Substitutions in an antibody Fv against a bacterial CsbD family protein

The target is a bacterial CsbD family protein with this sequence: MNWDQIEGRWKQMRGHVKREWGRLTDDDLDEIEGQQEKLVGLVQEAYGVKREEADRQVRNWFDRL

The starting Fv, numbered sequentially along each chain, was: VH: DVQLVESGGGLVQPGGSRKLSCAASGFTFSDSRMHWVRQAPEMGLEWVAYISAIDNFTYYGDTVKGRFTISRDNPKNTLFLQMTSLRSEDTAMYYCARESVDIGDPILFLGYWGQGTSVTVSS VL: NIMLTQSPSSLAVSAGERVTMSCKSTQSLVTYDGRENFLAWYQQKPGQSPKLLIYWASNRASGVPDRFTGSGSGTDFTLTINSVQPEDLAVYYCHQRKKRWTFGGGTKLEIK

Predicted starting complex, target first:
């Protein structure tokens, strides 16, 4: 699966994101709209990690789909 | 030391406009989620607006949506609240607040508050 | 949409007494991974800005005395002060951020 497919299926995929990053709220998920960089940014903010670490978490999650 | 200093309050007539500022120092402002919270005289706290650190996503309380705009100037470490179409119900102390990040574990709650700036909407 | 109801609205106690106050949510505040609750407590002393006391329902913020304890989960939360001091005179607010950001109406604590 690629990120264009996640964006097209965001309503289905946001449930998986919620369970992976439980600190993200419904408001956060509405703003992501399946876009990788927005998810990375919100993970960075919600978990207080550097961009590189947030990016690593998102890529690892994506690879497990 | 984290400091948040609000300014720009004062007396304004109904239907008027006012822009509040919050000068931030002692932390990396561009990485911080920021809020405005208000408190009418002898009343409880009411959340007003939020702006994210990344991509500047904004959210507003129902009582101010469409009339207030939160914004930030990261190079100047300044948060703003542009208020328009002011009503007597907007009379309050307006606080600037930062979501705190504890060492090693972010708190996603309002850990730092300014001292507030007072807005009075009256004829 | 998420409303928080605090009780009692006010109370008065003597210094050294144990105080318990309640915050009830119209919806569960549990995080989607089941690990945390989206609830905080704030203290506002007369003439001052609010101060964060408790976050994630039970974690004490830096510099907050051990006498303050947050507990509860889901929809029912409690702030306890196990030996009230004169400086604890304040209004205490609960706050949720699961969906938007809303505050409870506050509990005013007075010291006799």
């Amino acid at each position: 699966m690629n990120w264009d497919q996640i964006e097209g299926r965001w309503k289905q995929m946001r449930g998986h994101v919620k369970r992976e990053w439980g600190r993200l709220t419904d408001d956060d998920l509405d703003e992501i709209e399946g876009q990788q960089e927005k998810l990375v940014g919100l993970v960075q903010e919600a978990y207080g990690v550097k961009r590189e670490e947030a990016d690593r978490q998102v890529r690892n999650w994506f690879d497990r789909l | 030391d984290v400091q948040l200093v609000e300014s720009g309050g004062g007396l304004v007539q109904p239907g008027g406009s006012r822009k509040l500022s919050c000068a931030a120092s002692g932390f990396t402002f561009s990485d911080s989620r920021m809020h405005w919270v208000r408190q009418a005289p002898e009343m409880g706290l009411e959340w007003v607006a939020y702006i994210s650190a990344i991509d500047n996503f904004t959210y507003y309380g129902d009582t101010v949506k469409g009339r207030f705009t939160i914004s930030r100037d990261n190079p100047k470490n300044t948060l703003f609240l542009q208020m328009t179409s002011l009503r007597s119900e907007d009379t309050a102390m307006y606080y600037c607040a930062r979501e705190s990040v504890d060492i090693g574990d972010p708190i996603l709650f309002l850990g730092y508050w300014g001292q507030g700036t007072s807005v009075t909407v009256s004829s | 949409n998420i409303m928080l109801t605090q009780s009692p609205s006010s109370l008065a106690v003597s210094a050294g007494e144990r105080v318990t106050m309640s915050c009830k949510s119209t919806q569960s505040l549990v995080t989607y991974d089941g690990r945390e609750n989206f609830l905080a407590w704030y203290q506002q002393k007369p003439g001052q800005s609010p101060k964060l006391l408790i976050y994630w329902a039970s974690n004490r913020a830096s510099g907050v005395p051990d006498r303050f304890t947050g507990s509860g989960s889901g929809t029912d939360f409690t702030l306890t002060i196990n030996s009230v001091q004169p400086e604890d005179l304040a209004v205490y607010y609960c706050h949720q951020r699961k969906k938007r950001w809303t505050f409870g109406g506050g509990t005013k604590l007075e010291i006799k």

All structures and effects on binding described here are computed predictions, not measurements.

The first variant combined heavy-chain A53H/V101S. In CDR-H2, A53 lay against target E45 and made a backbone hydrogen bond to it, while V101 in CDR-H3 had no lasting contact. The modelled interface improved greatly, and this variant became the parent. H53 still rested on E45, and S101 now touched that residue and hydrogen-bonded to its backbone. Heavy-chain I54 shifted from E45 toward target K38 and L42, heavy-chain S52 bonded to target E31, and heavy-chain D105 lost its salt bridge to target R23. A small polar side chain probably suited the exposed backbone at E45, though the two substitutions cannot be credited separately.

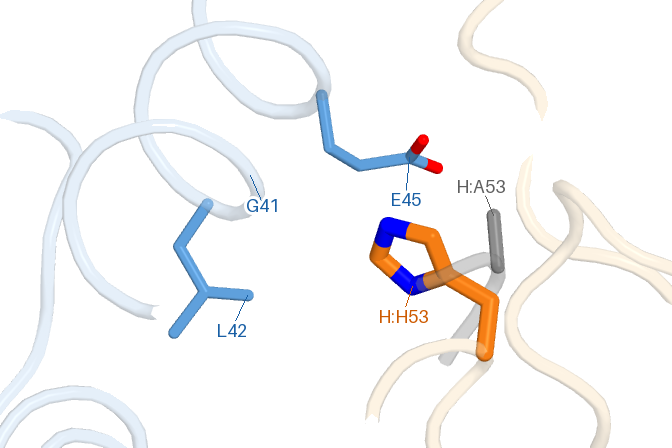
Heavy-chain A53H near target G41, L42 and E45, with the old side chain gray, the new one orange and target residues blue. The close-ups each come from a single predicted structure, whose polar contacts are dashed; the description keeps to bonds found in a majority of the models.

Heavy-chain R33K/G104Y altered a CDR-H1 arginine that formed a salt bridge with target D28 and a CDR-H3 glycine whose backbone bonded to that of target G48. Predicted binding was essentially unchanged, so the parent stayed. K33 kept the salt bridge, suggesting that either positive side chain could serve. Y104 lost the backbone bond and only grazed target G48 and K50, while new contacts from CDR-H2 to target D30 may have compensated.

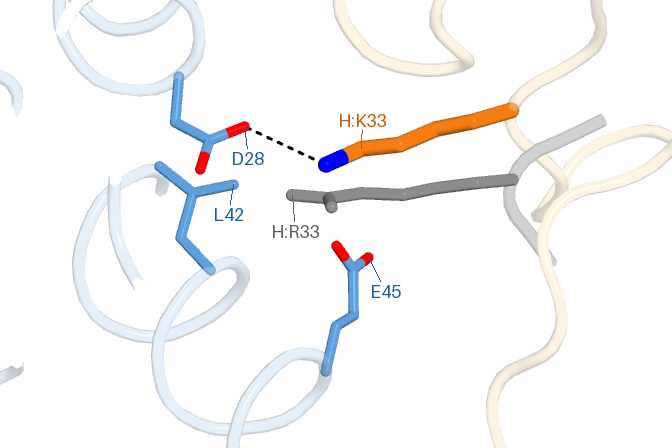
Heavy-chain R33K beside target D28, L42 and E45.

Heavy-chain I103L was paired with light-chain Y32F. I103 lay against target K50, and Y32, in CDR-L1, against target K18. The modelled interface neither improved nor deteriorated, and neither change was kept. L103 reached target V49 as well as K50, and F32 stayed on K18. Both replacements preserved a nonpolar surface that could lie along a lysine's carbon chain, and the tyrosine hydroxyl appeared dispensable.

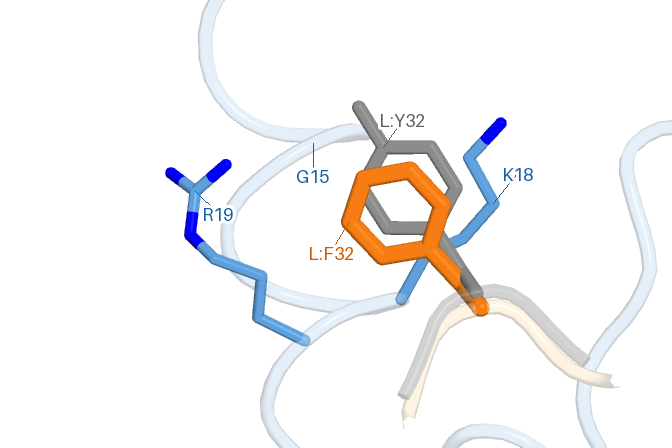
Light-chain Y32F with target G15, K18 and R19.

Heavy-chain P106K/L108E put charges into CDR-H3. P106 had rested on target Y47 and G48, with a backbone hydrogen bond to target R23, and L108 had touched target R23, E45 and A46. This variant was predicted to weaken binding sharply and was dropped. The model could not place the complex reliably, so no new contacts could be read. Plausibly, long charged side chains fitted poorly where nonpolar ones had nestled against the target.

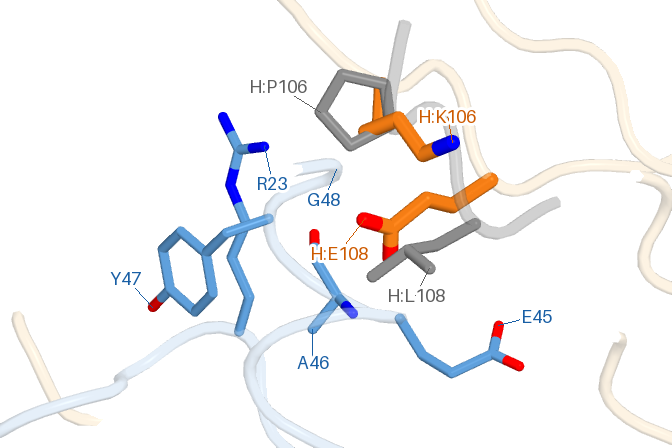
Heavy-chain P106K/L108E and target R23, E45, A46, Y47 and G48.

In heavy-chain D31S/H53S, serines replaced a CDR-H1 aspartate that brushed target E45 and the histidine that lay against it. Binding was predicted to stay about level, and the parent was retained. S31 remained marginal, while S53 hydrogen-bonded to E45. A polar bond could apparently stand in for the histidine's ring contact.

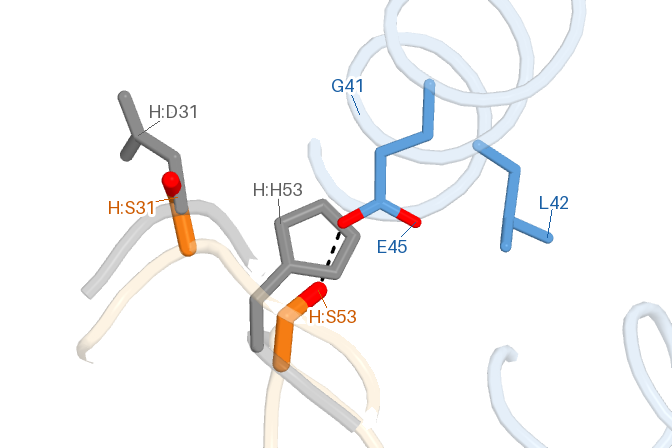
Heavy-chain H53S/D31S near target G41, L42 and E45.

Heavy-chain S101N/P106Y enlarged the serine bonded to the backbone of target E45 and the proline seated on target Y47 and G48. The modelled interface deteriorated, and the variant was set aside. N101 hardly reached E45, and Y106 kept the contacts with Y47 and G48 but not the backbone bond to target R23. Heavy-chain I103 also left target K50, and heavy-chain G104 lost its bond to G48, suggesting that the added bulk had disturbed the loop.

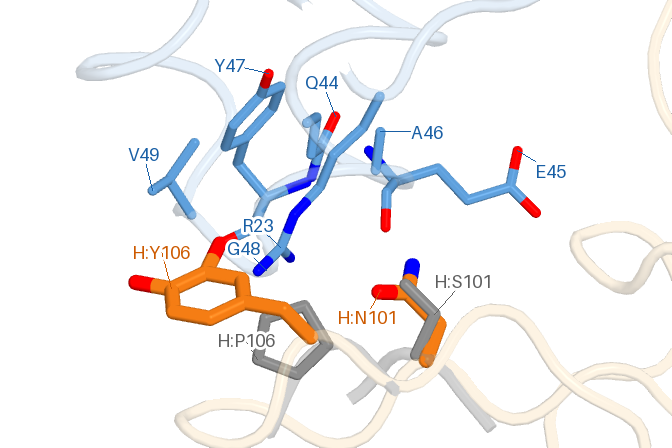
Heavy-chain P106Y/S101N with target R23 and Q44 through V49.

Heavy-chain S101G/L108Y removed the serine side chain at target E45 and put a ring in place of the leucine touching target R23, E45 and A46. Predicted binding weakened, leaving the parent in place. G101 made only a glancing contact with E45, and Y108 kept A46 but lost R23 and E45. New hydrogen bonds, from Y108 to target D28 and from light-chain Y32 to target D26, seemingly did not make up for the looser fit around E45.

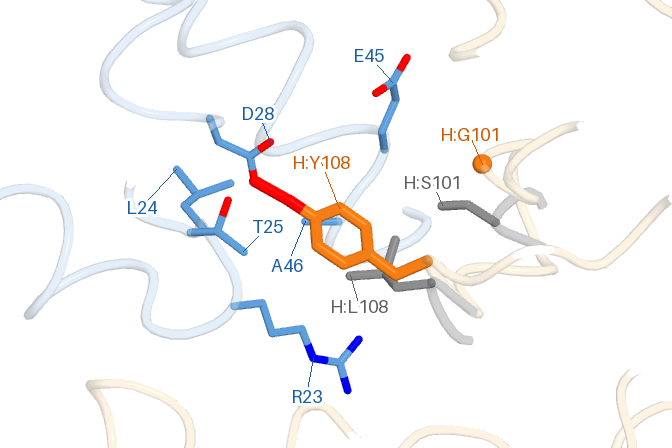
Heavy-chain L108Y/S101G among target R23, L24, T25, D28, E45 and A46.

Heavy-chain F57Y came with light-chain Y32K, changing the rings that lay on target E31 and K18, respectively. The predicted effect was negligible, and the parent stood. Y57 still covered E31. K32 touched K18 and R19 of the target, bringing a like charge near R19, while light-chain D33 gained a hydrogen bond to the backbone of target G22. Light-chain position 32 therefore seemed not to need a ring.

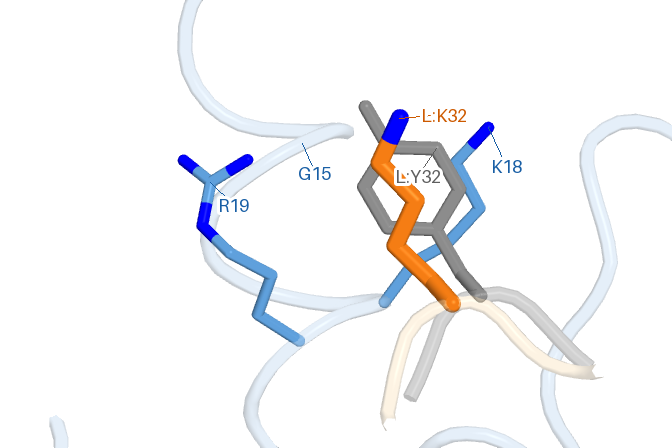
Light-chain Y32K facing target G15, K18 and R19.

Heavy-chain P106E and light-chain Y32L replaced the proline that met target R23, Y47 and G48 and the tyrosine on target K18. The modelled interface deteriorated severely, and both were discarded. L32 held K18 and added target R19, but E106 lost Y47 and G48 and scarcely touched R23, despite their opposite charges. Heavy-chain I103 again left target K50. Since light-chain position 32 had tolerated other residues, losing the proline was the likelier cause.

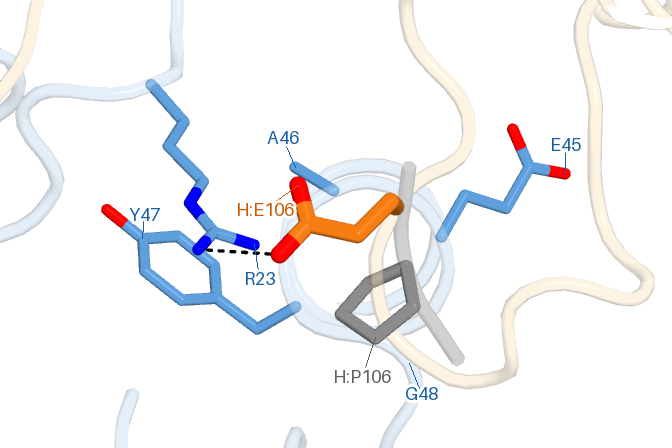
Heavy-chain P106E near target R23, E45, A46, Y47 and G48.

Heavy-chain L108F with light-chain Y32A enlarged the leucine on target R23, E45 and A46 and trimmed the tyrosine on target K18. The pair was predicted to weaken binding and was not adopted. A32 still touched K18, whereas F108 kept E45 and A46 but lost R23. A flat ring may have fitted this spot less well than branched leucine, as with the earlier tyrosine.

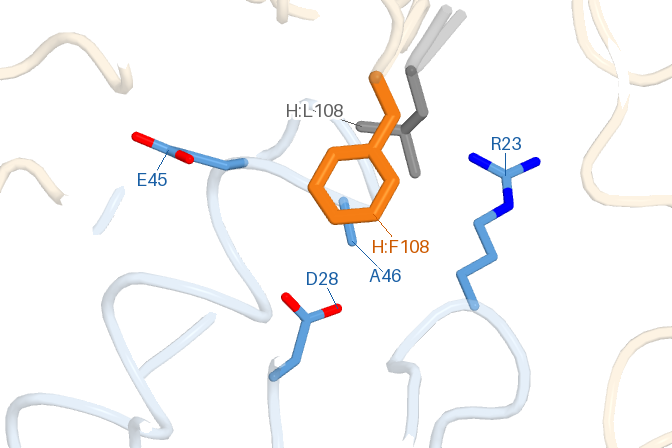
Heavy-chain L108F with target R23, D28, E45 and A46.

Light-chain Y32A, at the K18 contact on the target, was then combined with heavy-chain Y59K. In CDR-H2, Y59 had lain against target D27 and hydrogen-bonded to its backbone. The modelled interface improved, making this the new parent. A32 stayed on K18, and K59 formed salt bridges with target D27 and D30. Heavy-chain R33 gained a salt bridge to target E31, while light-chain R100 lost its own to D27. A positive charge facing this acidic helix was the probable benefit, although Y59K was never tried alone.

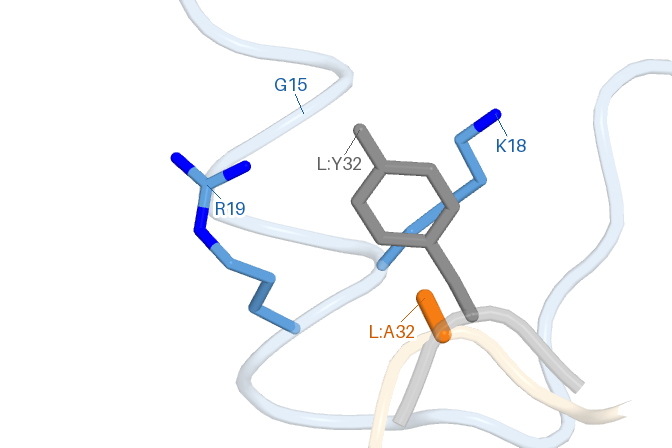
Light-chain Y32A beside target G15, K18 and R19.

Light-chain K99N/W101G changed CDR-L3 residues that had no persistent contact with the target. Predicted binding hardly moved, and the parent was kept. N99 hydrogen-bonded to target D26, G101 remained out of contact, and small contacts appeared elsewhere. These gains may have been offset by the loss of the heavy-chain R33 salt bridge to target E31 and the heavy-chain P106 bond to target R23.

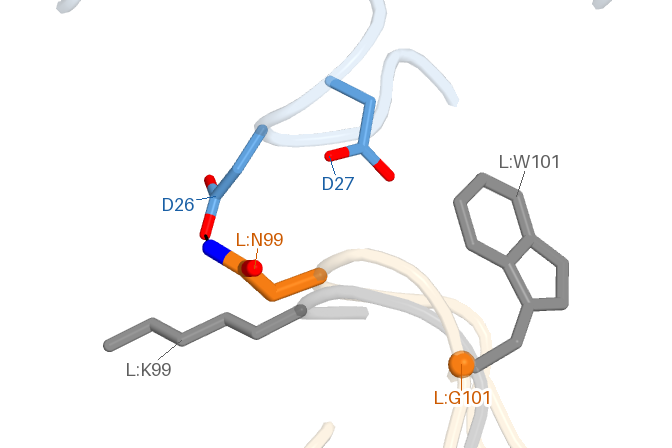
Light-chain K99N/W101G near target D26 and D27.

Heavy-chain P106K was next joined to light-chain R100V. The proline had rested on target A46, Y47 and G48 and bonded to R23, and the CDR-L3 arginine had made a backbone hydrogen bond to target D27. Binding was predicted to weaken, so neither was carried forward. V100 preserved its backbone bond. K106 touched R23, Y47 and G48 but lost the hydrogen bond, and heavy-chain S101 and L108 lost their bond and contact, respectively, with target E45. Proline's rigid ring probably helped hold CDR-H3 in shape.

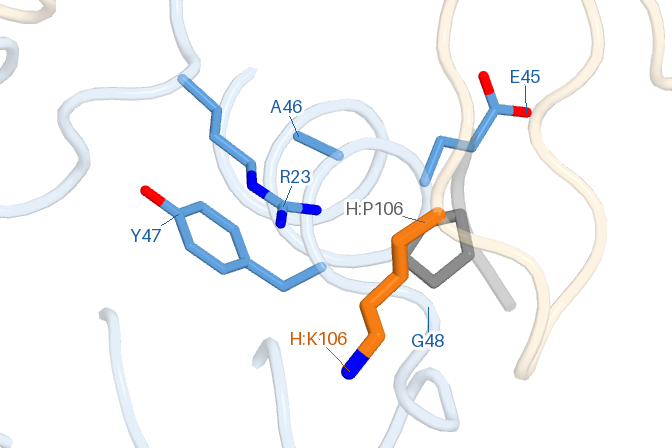
Heavy-chain P106K against target R23, E45, A46, Y47 and G48.

Heavy-chain I103L returned alongside light-chain W101H. I103 now lay on target G48 and K50, and W101 had no stable contact. This combination was predicted to strengthen binding and became the parent. L103 settled on target V49 and K50, H101 stayed clear of the target, and heavy-chain R33 regained a salt bridge to target E45. Because I103L had been part of a neutral variant earlier, an indirect effect of H101 was possible, but the contacts did not settle the cause.

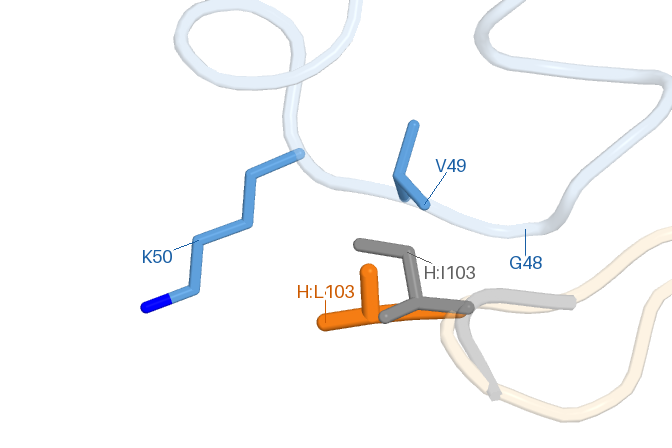
Heavy-chain I103L with target G48, V49 and K50.

Heavy-chain F57L/S101R replaced the ring covering target D30 and E31 and the serine bonded to the backbone of target E45. Predicted binding fell steeply, and the variant was rejected. L57 kept only E31. R101 touched E45 without a salt bridge or the backbone bond, and heavy-chain L108 lost E45. Arginine was probably too large here despite its complementary charge, and the smaller contact at position 57 may have added to the cost.

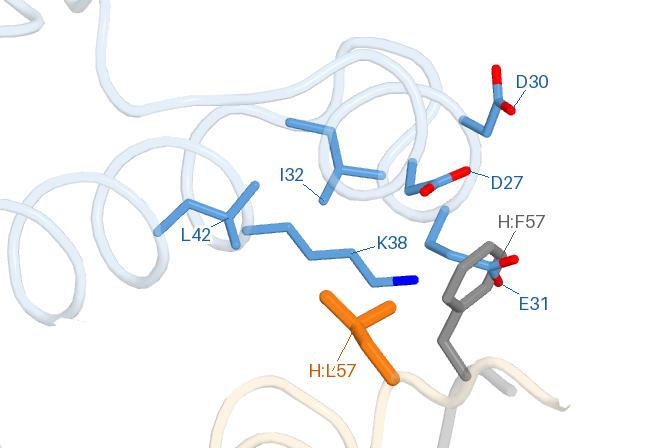
Heavy-chain F57L near target D27, D30, E31, I32, K38 and L42.

Heavy-chain L108K with light-chain R97Y changed the leucine on target R23, E45 and A46 and a CDR-L3 arginine that skimmed target T25 and D28. The modelled interface deteriorated markedly, and the parent remained. Y97 only brushed T25. K108 formed a salt bridge with D28 but gave up the leucine's contacts, while heavy-chain R33 lost its bridge to E45 and heavy-chain I54 left target G41. The new ion pair apparently could not replace a close nonpolar fit.

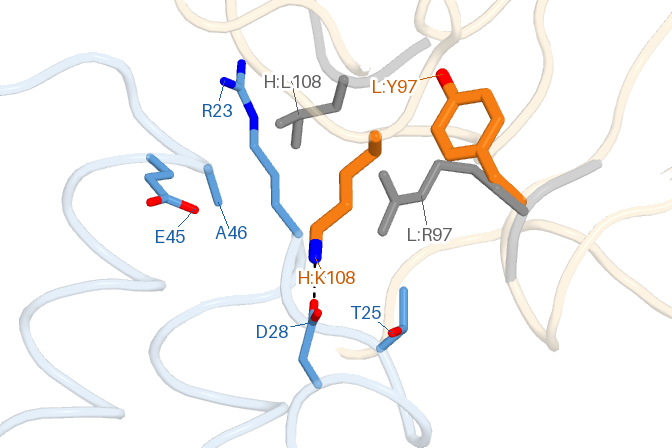
Heavy-chain L108K and light-chain R97Y with target R23, T25, D28, E45 and A46.

The best design carried heavy-chain A53H/Y59K/V101S/I103L and light-chain Y32A/W101H. Its interface was modelled with confidence, and it was predicted to bind much more strongly than the starting Fv. Its sequence was: VH: DVQLVESGGGLVQPGGSRKLSCAASGFTFSDSRMHWVRQAPEMGLEWVAYISHIDNFTKYGDTVKGRFTISRDNPKNTLFLQMTSLRSEDTAMYYCARESSDLGDPILFLGYWGQGTSVTVSS VL: NIMLTQSPSSLAVSAGERVTMSCKSTQSLVTADGRENFLAWYQQKPGQSPKLLIYWASNRASGVPDRFTGSGSGTDFTLTINSVQPEDLAVYYCHQRKKRHTFGGGTKLEIK

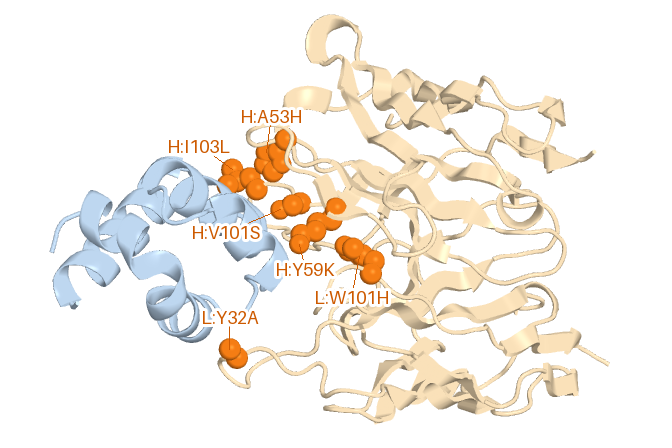
The final complex, with the target pale blue, the binder pale orange and the side chains that differ from the start as orange spheres.

The predictions favor positive side chains facing the target's acidic residues: arginine or lysine at heavy-chain 33 for D28, and lysine at heavy-chain 59 for D27 and D30. An aromatic ring at heavy-chain 57 suits the same helix. Around target E45, they favor histidine or serine at heavy-chain 53 and serine at heavy-chain 101, bonded to the target backbone. Target R23 and the stretch from E45 to K50 are best met by a compact, nonpolar CDR-H3, with leucine or isoleucine at 103, proline at 106 and leucine at 108. Light-chain 32, opposite target K18, appears permissive.

The changes to avoid are charged or aromatic residues at heavy-chain 106 and 108, and glycine or larger side chains at heavy-chain 101. Although each was tried with a second substitution, every such variant was predicted to bind more weakly, even when it gained a hydrogen bond or salt bridge.